Antibody variants against a bacterial DUF4440 protein

The target is a bacterial protein containing a DUF4440 domain. The site of interest spans helices, strands and loops, and mixes aliphatic and aromatic side chains with polar and acidic ones.

Target sequence: MDHKTLLAAYKDALATHRWEAVAPLIHEDACFIFSEGTYFGKAEIEGAIRATFDLIQGERYVIKDLVWTYVHDDSAACTYGFEWSGLIEGQPASGTGRGTTVVVRVGDGWQIIQEHLGPSATRPSHDV

The binder is an antibody Fv, starting from: VH: EVQLVESGGGLVQPGRSLRLSCTASGFTFSDYWMSWVRQAPGKGLEWVAEIKNKPFNYHTEYAESVKGRFTISRDDSKSIVYLQMNSLRTEDTALYYCTRSDYKYIPMYGYRINEMYVWGKGTTVTVSS VL: DIQMTQSPSSVSASVGDRVTITCRASQSIDRNFNWYQQKPGKAPKLLIYAASLIQSGVPSRFSGSGSGTDFTLTISSLQPEDFASYFCQQLYSVPYTFGGGTKVEME

In silico complex, binder last:
Amino acid sequence: MDHKTLLAAYKDALATHRWEAVAPLIHEDACFIFSEGTYFGKAEIEGAIRATFDLIQGERYVIKDLVWTYVHDDSAACTYGFEWSGLIEGQPASGTGRGTTVVVRVGDGWQIIQEHLGPSATRPSHDV
Amino acid sequence: EVQLVESGGGLVQPGRSLRLSCTASGFTFSDYWMSWVRQAPGKGLEWVAEIKNKPFNYHTEYAESVKGRFTISRDDSKSIVYLQMNSLRTEDTALYYCTRSDYKYIPMYGYRINEMYVWGKGTTVTVSS
Amino acid sequence: DIQMTQSPSSVSASVGDRVTITCRASQSIDRNFNWYQQKPGKAPKLLIYAASLIQSGVPSRFSGSGSGTDFTLTISSLQPEDFASYFCQQLYSVPYTFGGGTKVEME
Repeated sequence: MDHKTLLAAYKDALATHRWEAVAPLIHEDACFIFSEGTYFGKAEIEGAIRATFDLIQGERYVIKDLVWTYVHDDSAACTYGFEWSGLIEGQPASGTGRGTTVVVRVGDGWQIIQEHLGPSATRPSHDV
Repeated sequence: EVQLVESGGGLVQPGRSLRLSCTASGFTFSDYWMSWVRQAPGKGLEWVAEIKNKPFNYHTEYAESVKGRFTISRDDSKSIVYLQMNSLRTEDTALYYCTRSDYKYIPMYGYRINEMYVWGKGTTVTVSS
Repeated sequence: DIQMTQSPSSVSASVGDRVTITCRASQSIDRNFNWYQQKPGKAPKLLIYAASLIQSGVPSRFSGSGSGTDFTLTISSLQPEDFASYFCQQLYSVPYTFGGGTKVEME
């Protein structure tokens, strides 16, 4: 019902590998920025997410170190780390990254209006 | 059976031209990118050229050593990729392989896979005077 | 162009030996990296793609590791059919350059 449950619902919906489970959580005018492209509107986002579903089996997406940096009645923003894993052509694959997600209230629910996923940062303590 | 068969190699003098052909069978040719890779006698492998498919506007790329002299093209209706080789030099002497690229990209995670696992047996080009 | 430095250029080994071949890229290529086996008179055979994924039909004694700039092919217990040349290739950006090759030969 609130913004906090939306991210959990999104993670669970991705795990179903069913666009129909994901679609209600994404605003019609959303913009998703991934490492190699920017996807404007739900139709382009659908294409990107379906491409992910087609190539990974048993996908697991885990959000870590979630911080809500802005919370207001109708909008919220968070930052987080993430981990993903699954099978690509029957073999284990995995990775990490960081994200920023902006969510807005639409009627009685909440939807993702913007998401930016990128690589994990290399911090001085991790490099040294 | 997935197969690539190269033809059109031969002995030619420097400055002359040859056209190589690679006939594909056993798969939907128009779904894939195609490449040429060459190997000089007793030497390693050298990537020569690539042609993408229709969703990528048939974009082509070339190794610097052949740019301006070689042209890669494809005919999806015949399932053939070509390499037009002009102004041939002795250093172009090699066994020329046709290969198929199985490109995959996972947008959410920026994960790319490019499998060049289907290869022909090659066709020999010898450039000598 | 991305340079691929492959080493060693040759190795003498016996059946049962563990063989390690390395490649280093002149810049980060993430996991856009393949290993190939080539026997005399034959086309290259893809062994490993995306740095660590094993191609269908390739024996489990072959493994690949690495990301970024440093990559390794390991043959855990060399078999008679593994005496061949091995090549790495980057597929991060054109031209998709190959390493210089490693010849694995019977001691």

Nothing here is measured: every structure and outcome is a prediction. Residues are numbered sequentially along each chain, not by an antibody scheme. The starting design meets the target mainly through its heavy-chain CDR-H3 loop, with the light-chain CDR-L2 region alongside. Each variant is built on the best design so far and compared with it.

What's the verdict on heavy-chain Ile106Met/Arg112His/Ile113Asp with light-chain Leu53Gln? Predicted binding is far weaker. Beforehand, heavy-chain Ile106 rests on a mostly hydrophobic patch, Arg112 forms a salt bridge with target Glu36, and Ile113 grazes target Ile88, while light-chain Leu53 lies against target Gln91. The variant cannot be placed reliably on the target, and no single edit can be blamed.

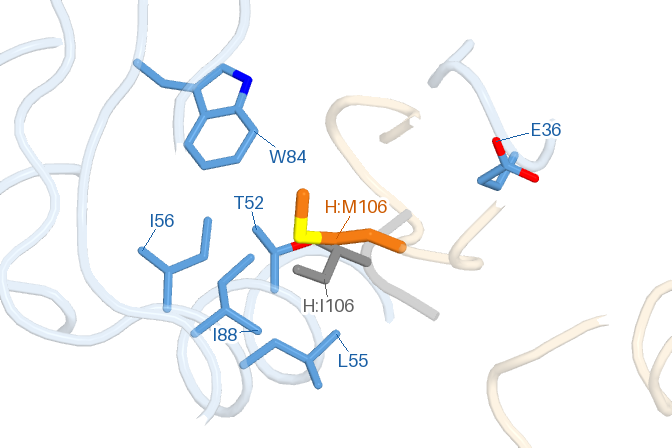
Heavy-chain Ile106Met near target Thr52, Leu55, Ile56 and Ile88, with the old side chain gray, the new one orange and target residues blue. Throughout, dashed lines are the polar contacts of just the one model drawn; the text follows the consensus of the predictions, so the two can differ.

Does heavy-chain Ile106Ala affect binding? It seems to: predicted binding improves, and the edit is kept. Alanine still touches target Thr52, Leu55 and Ile56 but gives up Ile88, which light-chain Leu53 now reaches. A smaller side chain may let the surrounding interface settle more comfortably.

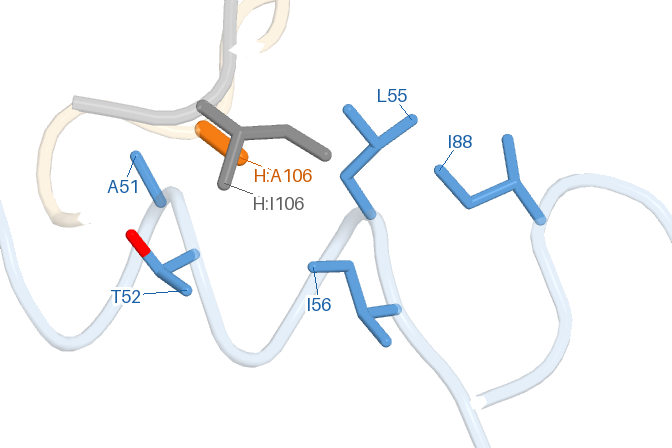
Heavy-chain Ile106Ala beside target Thr52, Leu55, Ile56 and Ile88.

Is heavy-chain Lys104Val affinity-enhancing, affinity-reducing or neutral? It is predicted to reduce affinity sharply. Lysine both leans on target Leu55 and forms a salt bridge with target Glu89. Valine keeps only the first contact, which points to the lost charge pair as the cost.

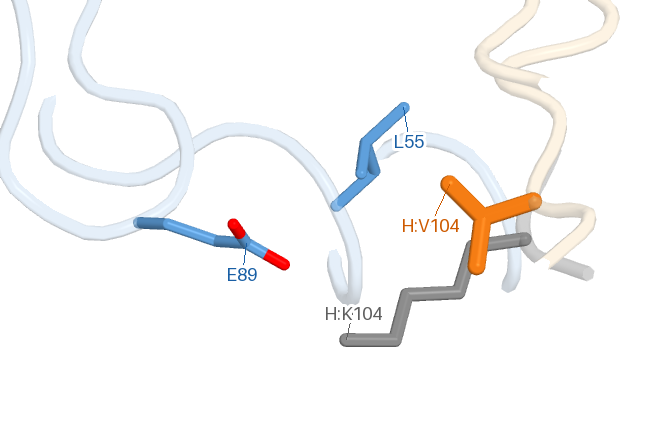
Heavy-chain Lys104Val with target Leu55 and Glu89.

If we introduce heavy-chain Arg112Tyr, should we expect improvement? No, expect a steep decline. Arginine lies against Glu36, in a target loop, and pairs with its charge. Neutral tyrosine cannot replace that salt bridge and finds no lasting contact of its own.

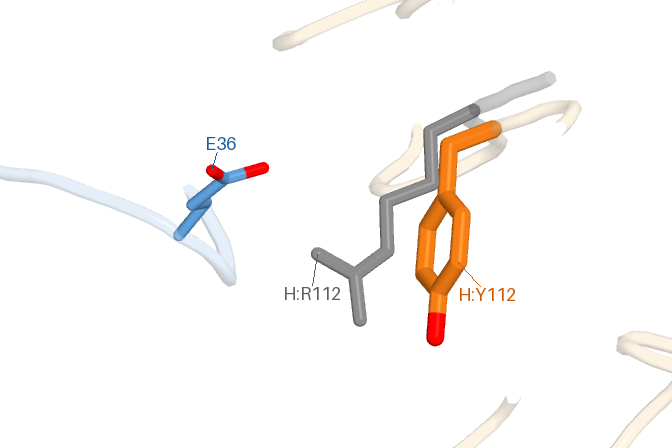
Heavy-chain Arg112Tyr with target Glu36.

True or false: heavy-chain Lys104Tyr favors binding? False, predicted binding weakens. Like valine, tyrosine stays against target Leu55 and loses the salt bridge to Glu89. The penalty is smaller than valine's, for reasons the contacts don't reveal.

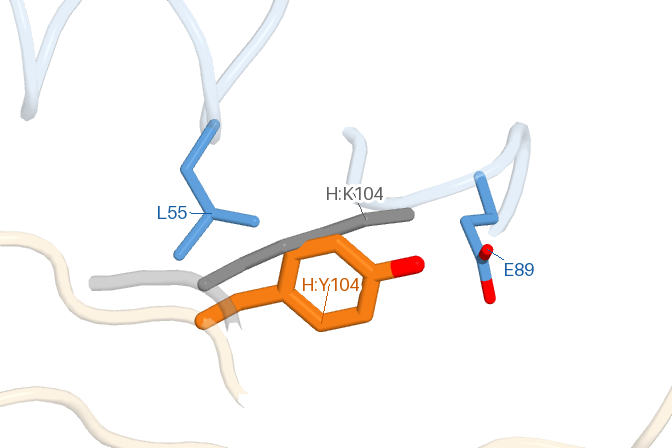
Heavy-chain Lys104Tyr with target Leu55 and Glu89.

How does heavy-chain Ala106Gln/Pro107Met/Tyr109Asn/Glu115Tyr fare? Computed binding is much weaker, and no dependable complex emerges. Before the edits, heavy-chain Ala106 and Pro107 sit against helical target residues, Tyr109 nestles among target aromatics and hydrogen-bonds to target Glu59, and Glu115 lies near target Glu89. Changing so much at once plausibly disrupts the loop's fit, but the individual effects can't be separated.

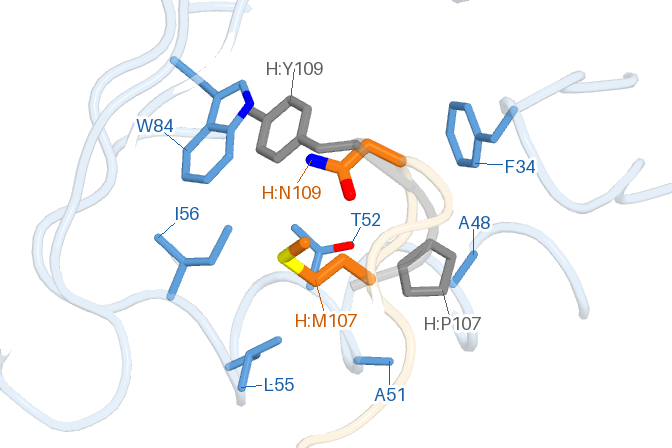
Heavy-chain Tyr109Asn/Pro107Met laid onto the earlier design's pose, near target Phe34, Ala48, Thr52 and Trp84.

Does heavy-chain Gly110Lys make a difference? Apparently so: modelled binding weakens greatly. Glycine only brushes target Ser35 and Glu36, whereas lysine presses against Ser35. New contacts appear elsewhere, including a hydrogen bond from heavy-chain Tyr103 to target Glu36. However, heavy-chain Met108 loses its backbone hydrogen bond to target Thr52, heavy-chain Ala106 leaves target Leu55, and light-chain Leu53 leaves target Ile88. Glycine probably allows a loop shape that lysine disturbs.

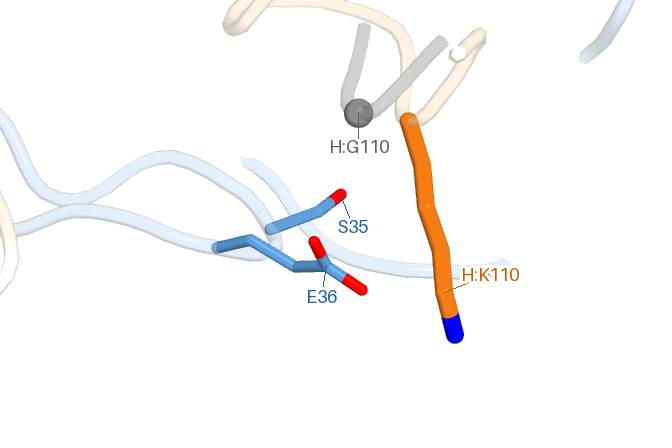
Heavy-chain Gly110Lys beside target Ser35 and Glu36.

How should we categorise light-chain Ile54Leu? As affinity-reducing, in the prediction. Both residues hydrogen-bond to target Gln91 through the backbone, so the contacts leave this decline unexplained.

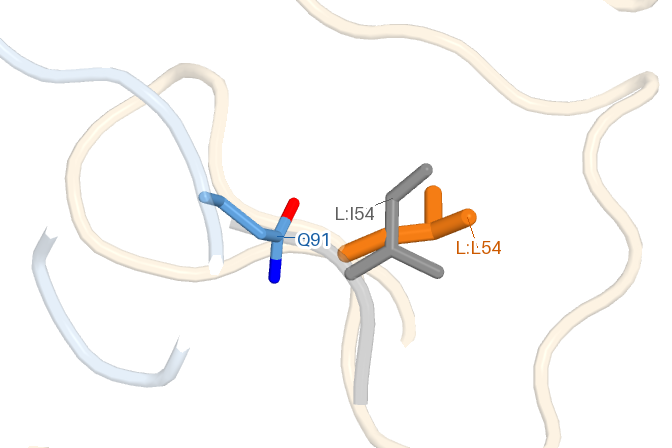
Light-chain Ile54Leu with target Gln91.

Should we expect heavy-chain Lys104Trp to improve the binder? No, expect a large decline. Contact with target Leu55 again survives while the salt bridge to Glu89 disappears. Valine, tyrosine and tryptophan all fall short, suggesting that hydrophobic contact cannot stand in for the positive charge.

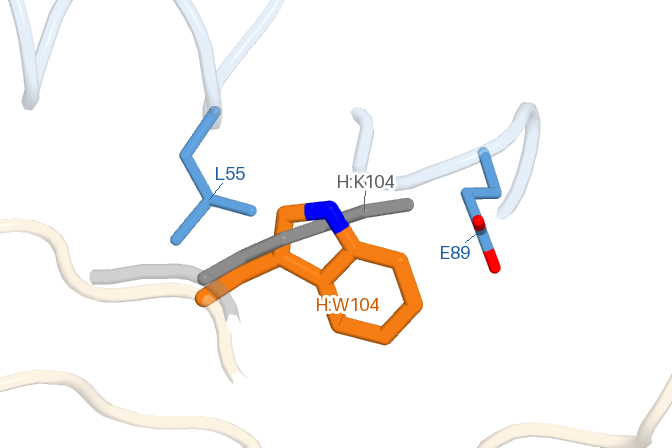
Heavy-chain Lys104Trp with target Leu55 and Glu89.

Is it true that light-chain Tyr49Asn favors binding? No, it is predicted to disfavor it strongly. This framework tyrosine hydrogen-bonds to target Glu89. Asparagine is polar too, but presumably too short, and holds no stable target contact. Light-chain Leu53 also slips off target Ile88.

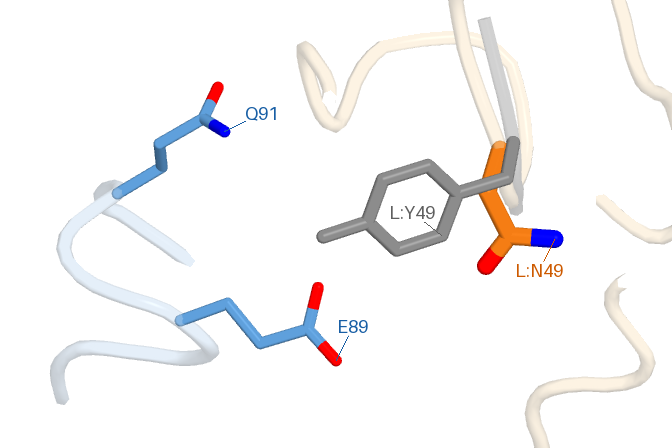
Light-chain Tyr49Asn with target Glu89 and Gln91.

What's the verdict on heavy-chain Glu115Lys? Favorable: predicted binding is stronger, and the edit carries forward. Glutamate puts a negative charge close to target Glu89, while lysine forms a salt bridge with it. Turning repulsion into attraction is the likely source of the gain.

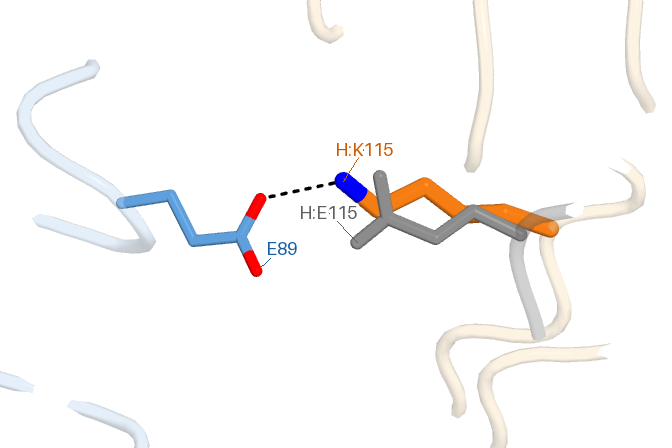
Heavy-chain Glu115Lys with target Glu89.

Does heavy-chain Tyr105Ile change binding? It seems to: computed binding improves, making this the best design so far. By this stage the tyrosine only skims target Glu36, Tyr39, Ala51 and Leu55. Isoleucine settles against Glu36, perhaps because its compact shape fits more closely than the ring.

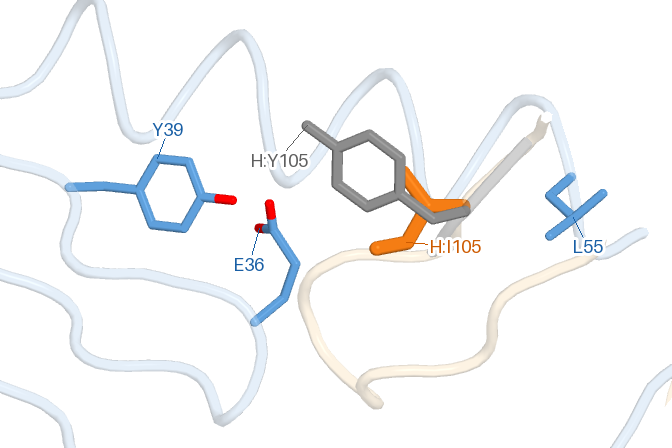
Heavy-chain Tyr105Ile near target Glu36, Tyr39 and Leu55.

Does light-chain Ser52Thr count as enhancing, reducing or neutral? Neutral: predicted affinity is about the same, so serine stays. Both small hydroxyl residues merely graze target Gln91, leaving the added methyl group little to do.

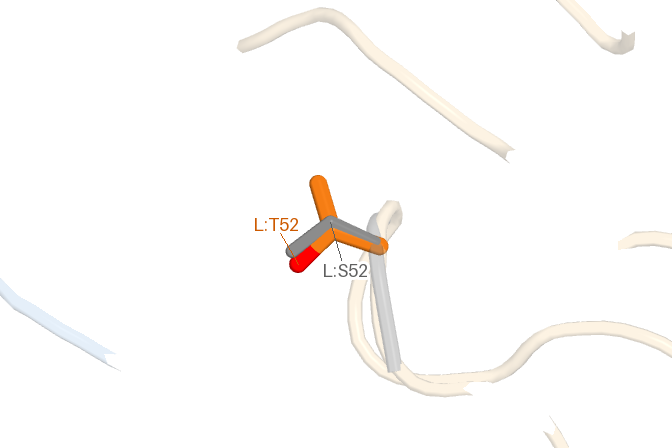
Light-chain Ser52Thr, with no target residue close enough to be drawn.

Would heavy-chain Ala106Thr/Tyr111Phe with light-chain Tyr49Asp/Ser52Asp improve the binder? No, expect a large drop. Light-chain Asp49 replaces a hydrogen bond to target Glu89 with a like charge, and heavy-chain Lys104 loses its salt bridge there, although heavy-chain Ile113 gains contact. Heavy-chain Thr106 lacks alanine's contact with target Thr52, and light-chain Asp52 loses a faint touch on target Gln91. Heavy-chain Phe111 keeps tyrosine's partners, target Trp84, Ile88 and Ala93. The disruption around Glu89 is a plausible cause, though no edit is isolated.

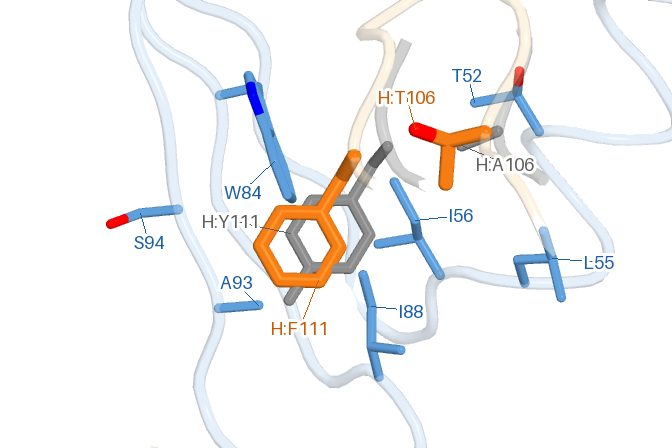
Heavy-chain Tyr111Phe/Ala106Thr among target Thr52, Leu55, Ile56, Trp84, Ile88 and Ala93.

True or false: heavy-chain Tyr109Arg/Tyr117Asp with light-chain Ser52Thr/Leu91Val favors binding? True, according to the prediction, and all four edits are kept. Heavy-chain Arg109 makes a salt bridge with target Glu59 where tyrosine makes a hydrogen bond. It stays against target Ile56, Tyr61 and Trp84 but leaves Thr52 and Phe82. The other edited positions have little or no target contact.

Nearby, heavy-chain Pro107 gains target Phe34 and Glu36, heavy-chain Met108 loses target Tyr61, and heavy-chain Asp102 comes near the like charge of target Glu89. The new salt bridge is an appealing explanation, but the credit belongs to the set.

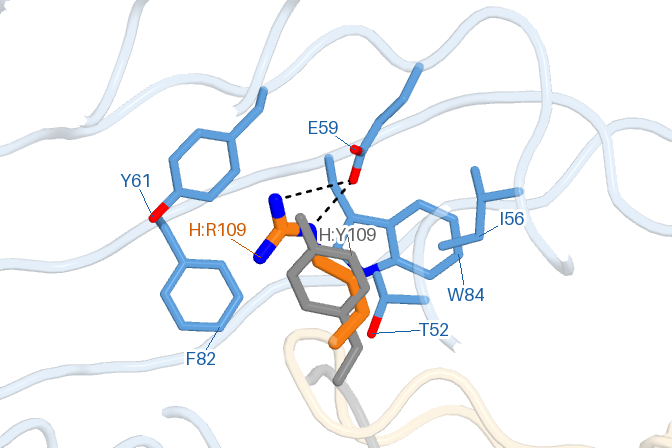
Heavy-chain Tyr109Arg among target Ile56, Glu59, Tyr61, Phe82 and Trp84.

How does heavy-chain Phe56Asn/Ala106Ile/Ile113Leu with light-chain Ile54Leu turn out? Predicted binding is far weaker. In the heavy chain, Ile106 regains target Ile88, Leu113 only brushes it, and position 56 stays off the interface. Light-chain Leu54 keeps the backbone bond to target Gln91. Heavy-chain Pro107 and Arg109 gain backbone hydrogen bonds, but Met108 loses its own, and Pro107 leaves target Glu36 and Tyr39. Earlier single edits favor heavy-chain Ala106 and light-chain Ile54, so replacing them may contribute.

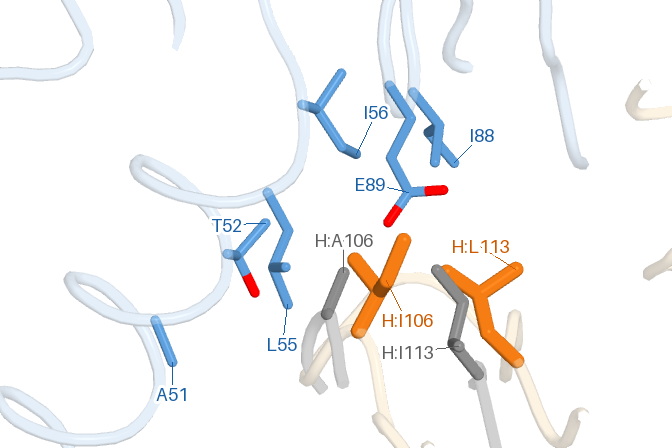
Heavy-chain Ala106Ile/Ile113Leu near target Thr52, Leu55, Ile56, Ile88 and Glu89.

Does heavy-chain Pro107Leu/Met108Trp with light-chain Thr52Met/Leu53Tyr affect binding? It seems to: modelled binding falls steeply, with no trustworthy placement on the target. Beforehand, heavy-chain Pro107 and Met108 fit a largely hydrophobic surface around target Phe34, light-chain Leu53 rests on target Ile88 and Gln91, and light-chain Thr52 grazes Gln91. Every replacement is larger, so crowding is possible, as is the loss of proline's backbone constraint.

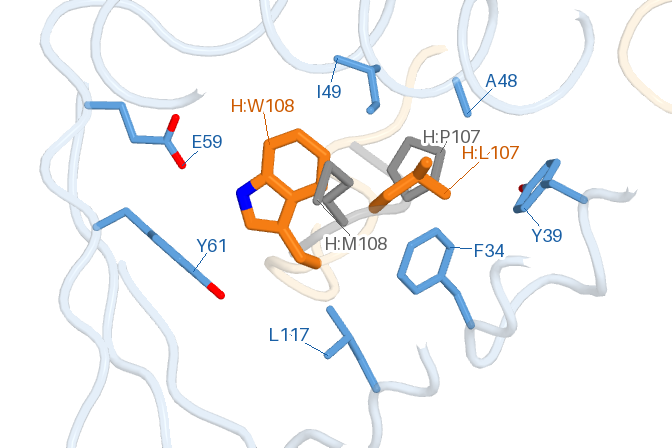
Heavy-chain Met108Trp/Pro107Leu among target Phe34, Tyr39, Ile49, Tyr61 and Leu117.

The best design overall carries heavy-chain Tyr105Ile/Ile106Ala/Tyr109Arg/Glu115Lys/Tyr117Asp and light-chain Ser52Thr/Leu91Val. It is predicted to bind far better than the start, with a confidently modelled interface.

Final sequence: VH: EVQLVESGGGLVQPGRSLRLSCTASGFTFSDYWMSWVRQAPGKGLEWVAEIKNKPFNYHTEYAESVKGRFTISRDDSKSIVYLQMNSLRTEDTALYYCTRSDYKIAPMRGYRINKMDVWGKGTTVTVSS VL: DIQMTQSPSSVSASVGDRVTITCRASQSIDRNFNWYQQKPGKAPKLLIYAATLIQSGVPSRFSGSGSGTDFTLTISSLQPEDFASYFCQQVYSVPYTFGGGTKVEME

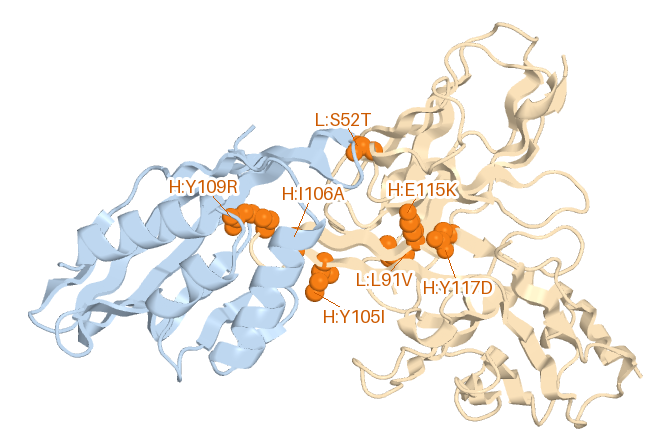
The whole final complex, with the target pale blue, the binder pale orange and side chains that differ from the start as orange spheres.

What does this target want from a binder? The predictions favor positive charges facing its glutamates. Target Glu89 is best served by heavy-chain Lys104 and Lys115, plus a hydrogen bond from light-chain Tyr49. Target Glu59 pairs with heavy-chain Arg109, an edit tested only in combination. Heavy-chain 112 prefers arginine to tyrosine, though its salbridge to target Glu36 is not among the final design's main contacts.

The predictions also favor a closely fitted hydrophobic stretch in the heavy chain: isoleucine over tyrosine at 105, small alanine at 106, Pro107 and Met108 against target Phe34, glycine at 110, and aromatic Tyr111 against target Trp84 and Ile88. Light-chain Leu53 and Ile54 complete the interface at target Gln91. They disfavor giving up salt bridges for hydrophobic bulk, shortening light-chain Tyr49, placing an acid at heavy-chain 115, and enlarging the small residues in CDR-H3.